# Shaping a minibinder for a Brevibacillus protein

The binder covers a mostly helical, polar patch on a putative DNA-binding protein from Brevibacillus, where serines and histidines lie among positively charged side chains. The binder itself is a helical miniprotein of 91 residues.

Target sequence: MNLKEFGVFFARIREKSGYRSQRELADVSGVSHSTINRIEAGTHKTKHETLKVLATYLKDVTYEELLEKAGILEDTASPSSKKDKPLSEYESLFFYELEKLSEEDKQKALEHVRYLRYLAEQQK

Starting binder: SNPKLRAIDKRLKIKEGEIAVLVTAAKNGADEEESYKTADELLKIFYGYVDAVLAKYKGDKDFAAIKALIAFHDARVQSILNQIAEAYANN

Co-folded model of the target and the binder:
Amino acid sequence: MNLKEFGVFFARIREKSGYRSQRELADVSGVSHSTINRIEAGTHKTKHETLKVLATYLKDVTYEELLEKAGILEDTASPSSKKDKPLSEYESLFFYELEKLSEEDKQKALEHVRYLRYLAEQQK
Amino acid sequence: SNPKLRAIDKRLKIKEGEIAVLVTAAKNGADEEESYKTADELLKIFYGYVDAVLAKYKGDKDFAAIKALIAFHDARVQSILNQIAEAYANN
């Protein structure tokens, strides 16, 4: 699901959960109003920590379903295409190396990639 | 015609306009995270005023009109937030 499609999906789930406005969800969840607006506008990829908090206030959806629809699990668990785009040269090399690892070492690689993403986000 | 409603409308427009400045700032390359920090501060001010008006005028003969006026300005704030997001998406 692309960012715009996820934003529309998220807005529907918010409304079905009884929050008629972005502000109502912000007030109960502690997630800022602008963050909820950016999610629903489909302009920025939401952090998984934010989705974890929001999932506890939403009906008929789990945290894992939110991650899956936001494309976060596809980025970390399955490198198969998510936008009909071919993989970049670096993504192809990463996938090639990952396939050669044990399941335990795949987990370690995932943790390291997550740390690198975290560090890159700290510098923005 | 109704001075109570005109006063509320004027103050809502002022606070709304402060948020709308961020649309122009976004188009001119203002830092995105700083703009959203400012937006959240201004939203707290806007909705703090909305909450105060709703509490003050609960039971007033014009309360239904006051709620309709607030709903109109709330929709405008939502539109402004969407414009900020689109401006940053297009940069």
């Amino acid at each position: 699901m692309n960012l715009k499609e996820f934003g529309v999906f998220f807005a529907r789930i918010r409304e079905k959960s009884g929050y008629r406005s972005q502000r109502e969800l912000a007030d109960v969840s502690g997630v800022s109003h602008s963050t909820i607006n950016r999610i629903e506008a489909g302009t920025h990829k939401t952090k998984h920590e934010t989705l974890k908090v929001l999932a506890t206030y939403l009906k008929d959806v789990t945290y894992e379903e939110l991650l899956e629809k936001a494309g976060i699990l596809e980025d970390t668990a399955s490198p198969s295409s998510k936008k009909d785009k071919p993989l970049s040269e670096y993504e192809s090399l990463f996938f090639y190396e990952l396939e050669k690892l044990s399941e335990e070492d795949k987990q370690k690689a995932l943790e390291h990639v997550r740390y690198l993403r975290y560090l890159a986000e700290q510098q923005k | 015609s109704n001075p109570k409603l005109r006063a509320i409308d004027k103050r809502l427009k002022i606070k709304e306009g402060e948020i709308a400045v961020l649309v122009t700032a976004a188009k001119n390359g203002a830092d995105e995270e700083e703009s959203y920090k400012t937006a959240d501060e201004l939203l707290k001010i806007f909705y703090g005023y909305v909450d105060a008006v709703l509490a003050k005028y609960k039971g007033d003969k014009d309360f239904a009109a006051i709620k309709a006026l607030i709903a109109f300005h709330d929709a405008r704030v939502q539109s402004i937030l969407n414009q900020i997001a689109e401006a940053y998406a297009n940069n």

All structures and effects on binding come from a computer model, with nothing measured. Each round mutates the template, meaning the best binder so far.

## Round 1

What happens when the binder takes L43N in helix 2 and A85K in helix 3?

The pair is predicted to impair binding severely. In the template, L43 rests against target H33 and A85 against target T43, but the variant has no reliable pose. Lost nonpolar contact, crowding by lysine or both may be responsible.

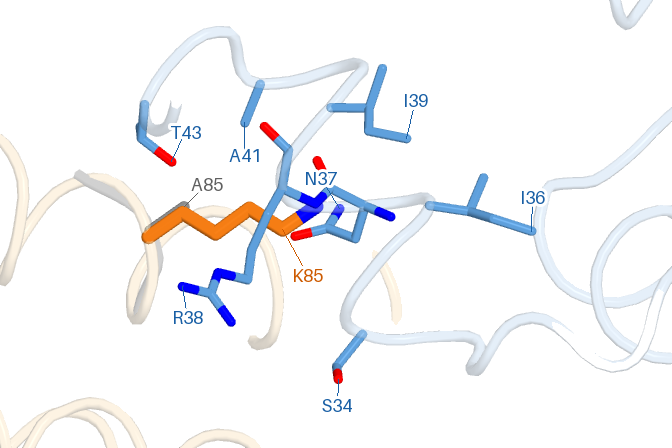
A85K is overlaid on the template's pose near target N37, A41 and T43, with the old side chain gray, the new one orange and the target blue. Each close-up shows one of several predicted models, with close polar atoms joined by dashes; the discussion ignores those that don't recur across predictions.

## Round 2

How does Y36E, in helix 2, fare?

It is computed to be unfavorable. The tyrosine lies against target S34 and R38, and with glutamate the binder's placement becomes uncertain. A negative charge apparently cannot replace the ring, even beside an arginine.

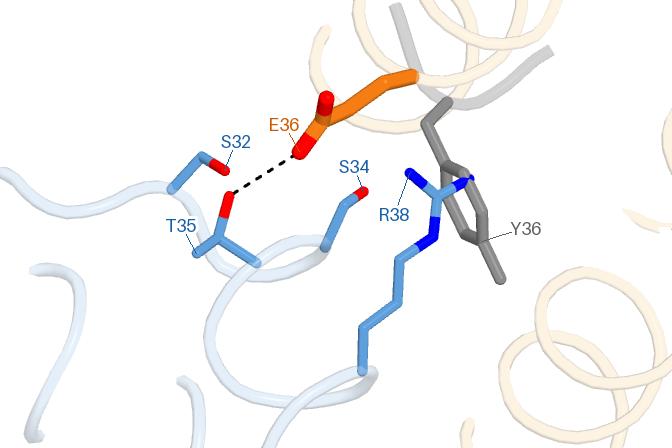
Y36E is shown with target S32, S34, T35 and R38.

## Round 3

What does D51W do, farther along helix 2?

By the model, this variant is far less likely to bind. Binder D51 forms a salt bridge with target R23, which uncharged tryptophan cannot supply, and no dependable pose emerges.

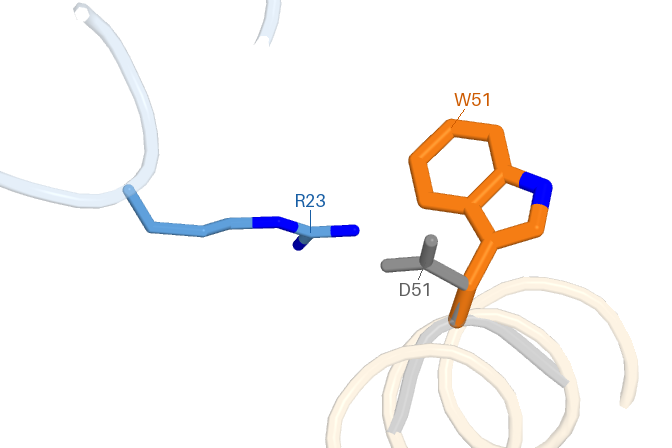
D51W is overlaid on the template's pose beside target R23.

## Round 4

What is the effect of L43W?

The mutation is computed to be strongly unfavorable. Leucine sits against target H33, whereas the tryptophan variant cannot be placed with confidence. Both residues are hydrophobic, so size or shape probably matters here.

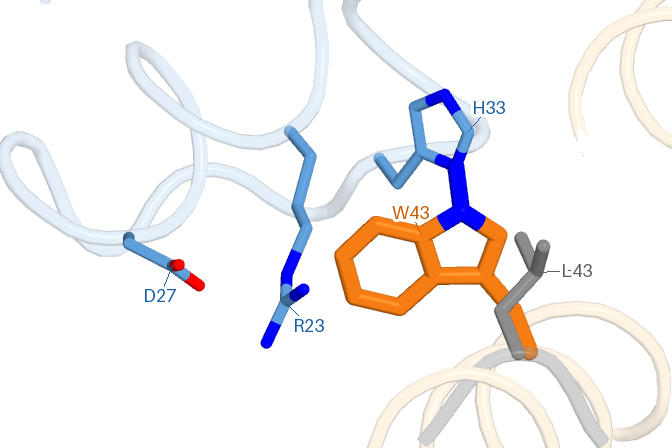
L43W appears with target R23, D27 and H33.

## Round 5

How does the binder respond to D51T?

Binding is predicted to be greatly impaired. The salt bridge to target R23 is again removed, and the pose is uncertain. Since small threonine and bulky tryptophan both fare badly, the missing charge is the likely common cause.

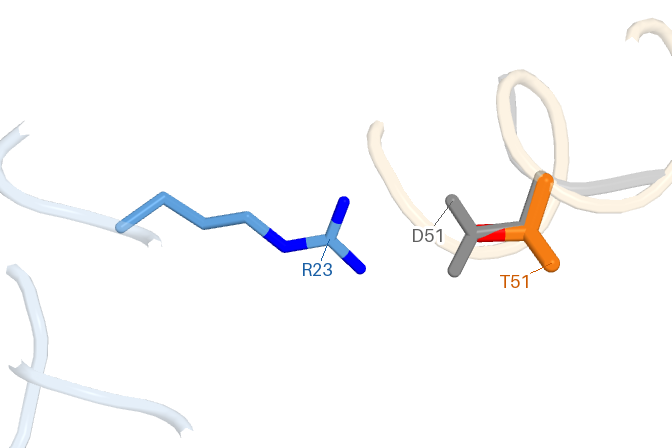
D51T is laid onto the template's pose next to target R23.

## Round 6

What follows from E32D and D40N in helix 2, combined with E86K in helix 3?

The model finds this design much less likely to bind. In the template, E32 and E86 form salt bridges with target R38 and K4, respectively, while D40 hydrogen-bonds to target S32 and S34. The new lysine might repel target K4, but with three mutations and no trustworthy pose, none can be singled out.

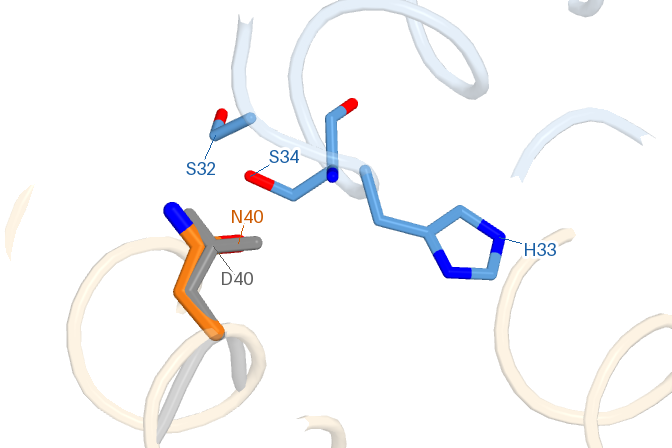
D40N is overlaid on the template's pose with target S32, H33 and S34.

## Round 7

What comes of D51E?

It is predicted to impair binding, though less than the other replacements at this position. Glutamate keeps the salt bridge to target R23, which may soften the loss. The contacts do not explain the remaining penalty, although the longer side chain may fit less comfortably.

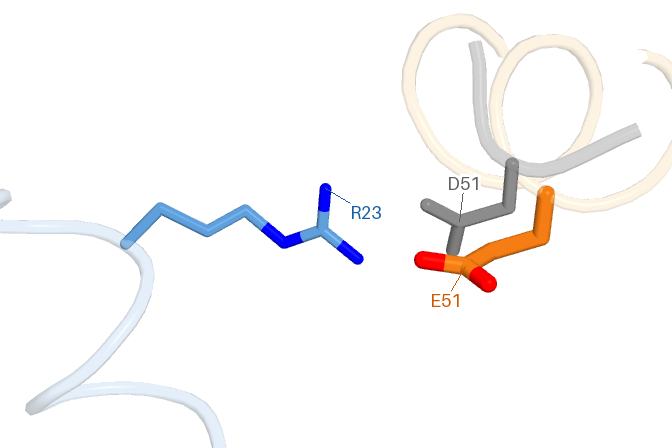
D51E is shown beside target R23.

## Round 8

How does D40T compare with the template?

It is computed to be highly unfavorable. Aspartate hydrogen-bonds to target S32 and S34, including the backbone of S34, and the threonine variant has no convincing pose. A single hydroxyl probably cannot reproduce the carboxylate's network.

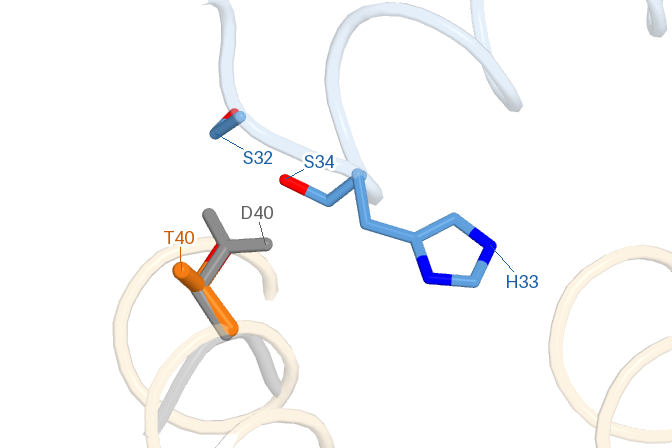
D40T is laid onto the template's pose near target S32, H33 and S34.

## Round 9

What do Y47W in helix 2 and A85E in helix 3 do together?

They make the design far less likely to bind, by the model. Binder Y47 lies against target R23 and H33, and binder A85 against target T43. Either larger replacement could crowd the interface, but the variant's placement is too uncertain to tell.

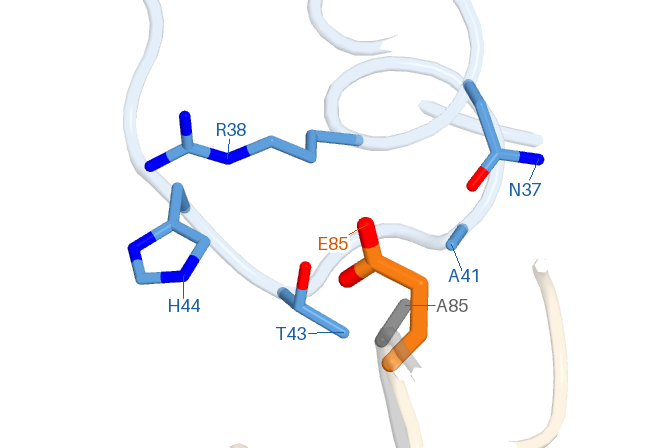
A85E is overlaid on the template's pose among target N37, A41, T43 and H44.

## Round 10

What happens with E32Q?

Predicted binding is about the same, and the template stays as it is. The salt bridge to target R38 gives way to glancing contact with target R38 and H44, suggesting that this charge pair contributes little.

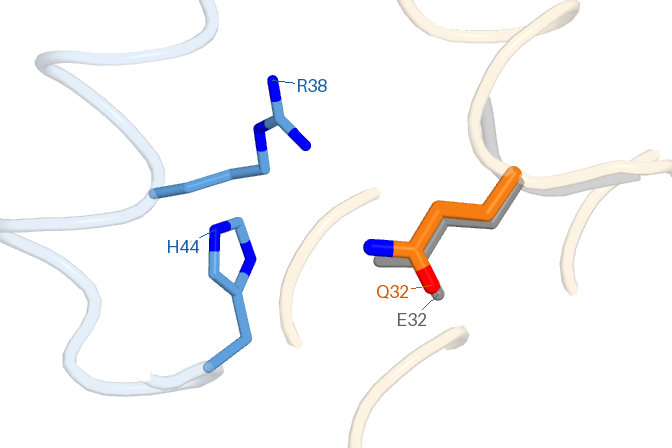
E32Q appears with target R38 and H44.

## Round 11

How do Y36F in helix 2 and Y88F in helix 3 fare?

They are predicted to improve binding, and both enter the template. Binder F36 keeps the ring's contacts with target S34 and R38 and adds target H44. Binder F88 grazes that histidine, where tyrosine had no consistent contact.

Elsewhere, binder E86 gains contact with target T43. Binder E32 and E33 lose their salt bridges to target R38, with E32 now hydrogen-bonding to target H44. Removing the hydroxyls may let the rings settle better, but neither mutation is tested alone.

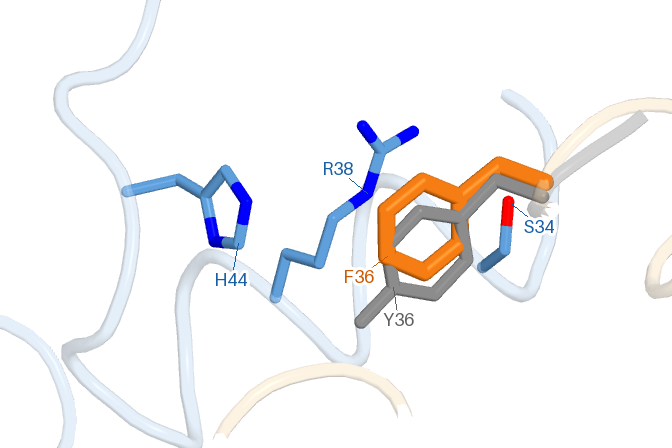
Y36F is shown with target S34, R38 and H44.

## Round 12

What is the result of pairing E32N with A85G?

The pair is computed to be unfavorable and is set aside. Binder position 32 trades its hydrogen bond to target H44 for a faint contact with target R38. Glycine only brushes target T43, where alanine sat snugly, and the pose shifts. The lost bond, the missing methyl group or glycine's tendency to loosen helices could each contribute.

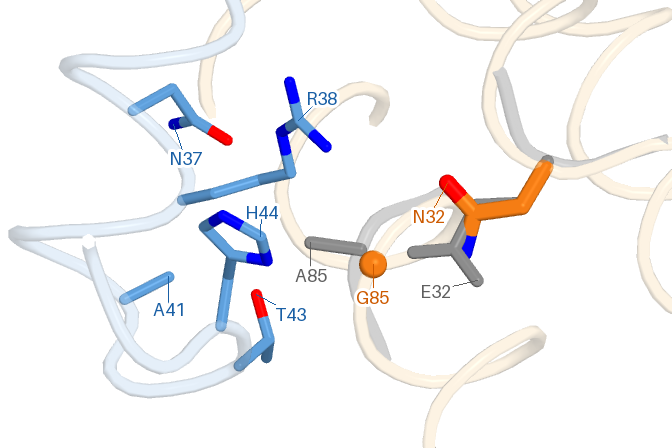
A85G and E32N appear with target N37, R38, T43 and H44.

## Round 13

What does L81I do in helix 3?

The model predicts sharply impaired binding. Leucine nestles against target H33 and N37, while its isomer yields no reliable pose. Isoleucine branches closer to the backbone, which may spoil that fit.

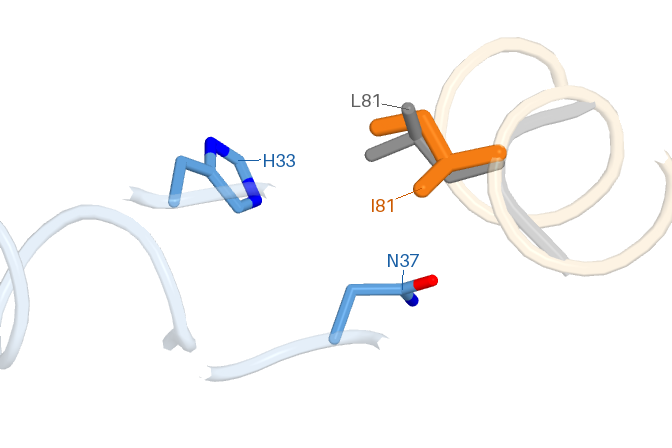
L81I is overlaid on the template's pose beside target H33 and N37.

## Round 14

How does the binder respond to A39L in helix 2?

It becomes more likely to bind, by the model, and L39 joins the template. Alanine makes no lasting target contact, but leucine reaches target S34, while binder F36 loses its contact with that serine. The longer side chain plausibly covers this spot better.

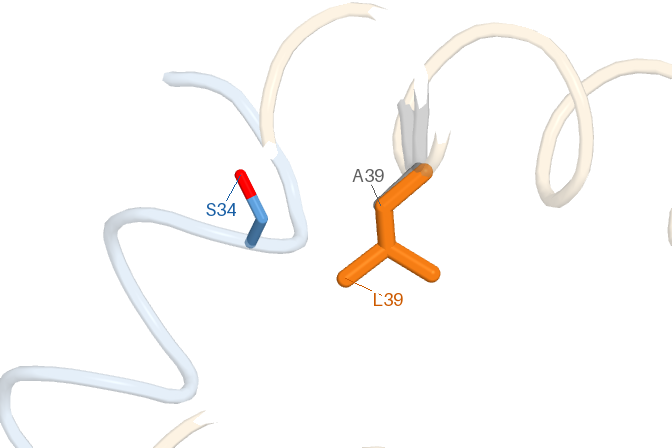
A39L is shown beside target S34.

## Round 15

What happens when E32D, L39W and E86D are combined?

They are computed to be very unfavorable, so the template stands. Its E32 bonds to target H44, its L39 touches target S34, and its E86 meets target K4 and T43. The variant cannot be placed reliably: the shorter acids may not reach their partners, or tryptophan may be too large.

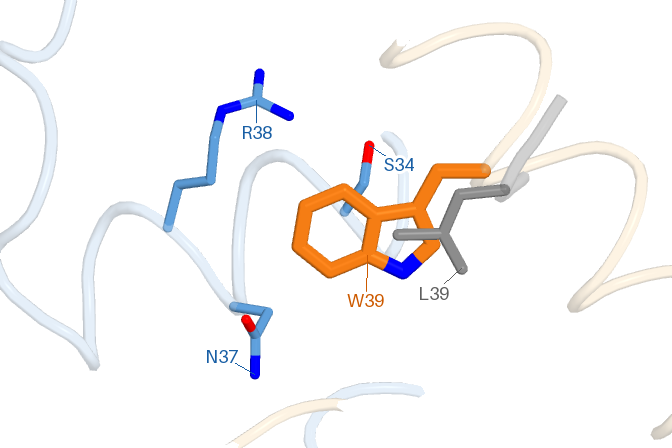
L39W appears with target S34, N37 and R38.

## Round 16

What comes of L81A, A85L and E86I, all in helix 3?

The trio is predicted to impair binding heavily and is not kept. The original residues contact target H33, N37, T43 and K4, and the variant lacks a credible pose. Rearranged bulk and the lost salt bridge to target K4 are plausible causes that this round cannot separate.

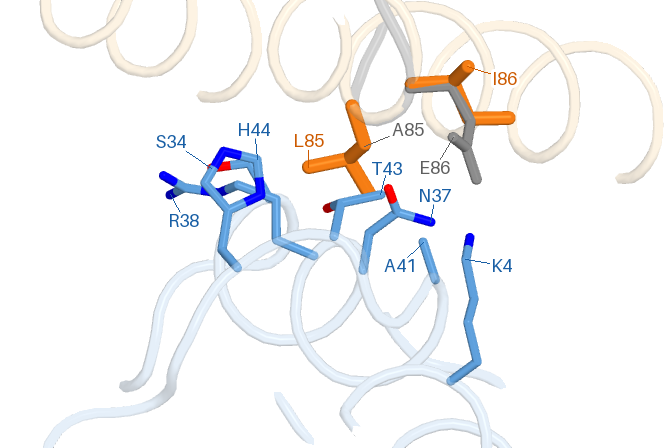
A85L and E86I are laid onto the template's pose near target K4, N37 and T43.

## Round 17

What is the effect of R6E in helix 1, with E34K and I45V in helix 2?

The combination is computed to be favorable, and all three are carried forward. None of these positions touches the target consistently, before or after, so the contacts do not explain the gain.

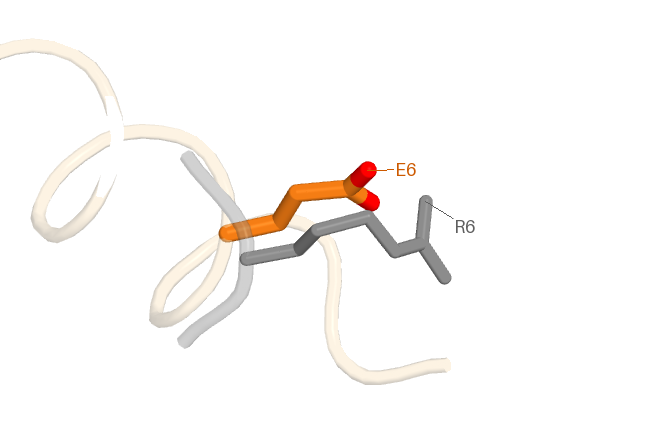
R6E is shown with no target residue close enough to draw.

## What this target wants from a binder

The best design carries R6E, E34K, Y36F, A39L, I45V and Y88F. By the model, it is far more likely to bind than the starting binder, and its interface is confidently predicted.

Final binder: SNPKLEAIDKRLKIKEGEIAVLVTAAKNGADEEKSFKTLDELLKVFYGYVDAVLAKYKGDKDFAAIKALIAFHDARVQSILNQIAEAFANN

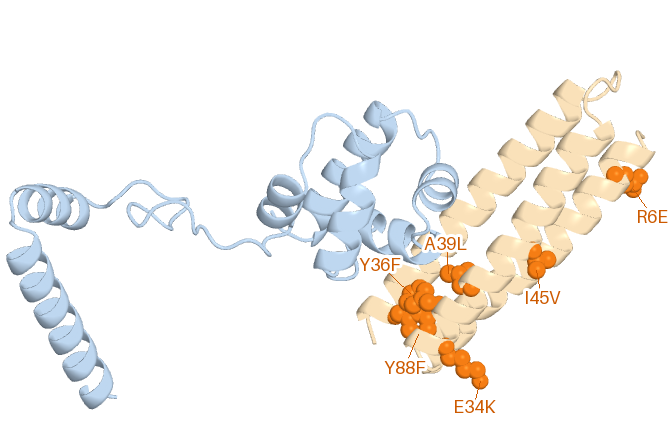
The whole final complex shows the target in pale blue and the binder in pale orange, with side chains that differ from the start as orange spheres.

The predictions favor an interface carried by binder helices 2 and 3. Helix 2 wants short acids in two places, D40 facing target S32 and S34, and D51 facing target R23. Leucine suits binder position 39 against target S34, and positions 43 and 81 around target H33. An aromatic ring is preferred at position 36, against target R38.

The best design also keeps Y47 against target R23 and H33, a small A85 against target T43, and E86 paired with target K4, though these are mutated only in combinations. Binder Q78 and N82 hydrogen-bond to target Q22 and N37, and binder A89 touches target T43, all three untested. The charge at binder position 32 appears dispensable, at least in the starting design.

The predictions argue against neutralizing either aspartate, lengthening D51, or swapping the ring at 36 for an acid. They also discourage tryptophan at 43 and isoleucine at 81, where a side chain seems to need a matching shape as well as nonpolar character.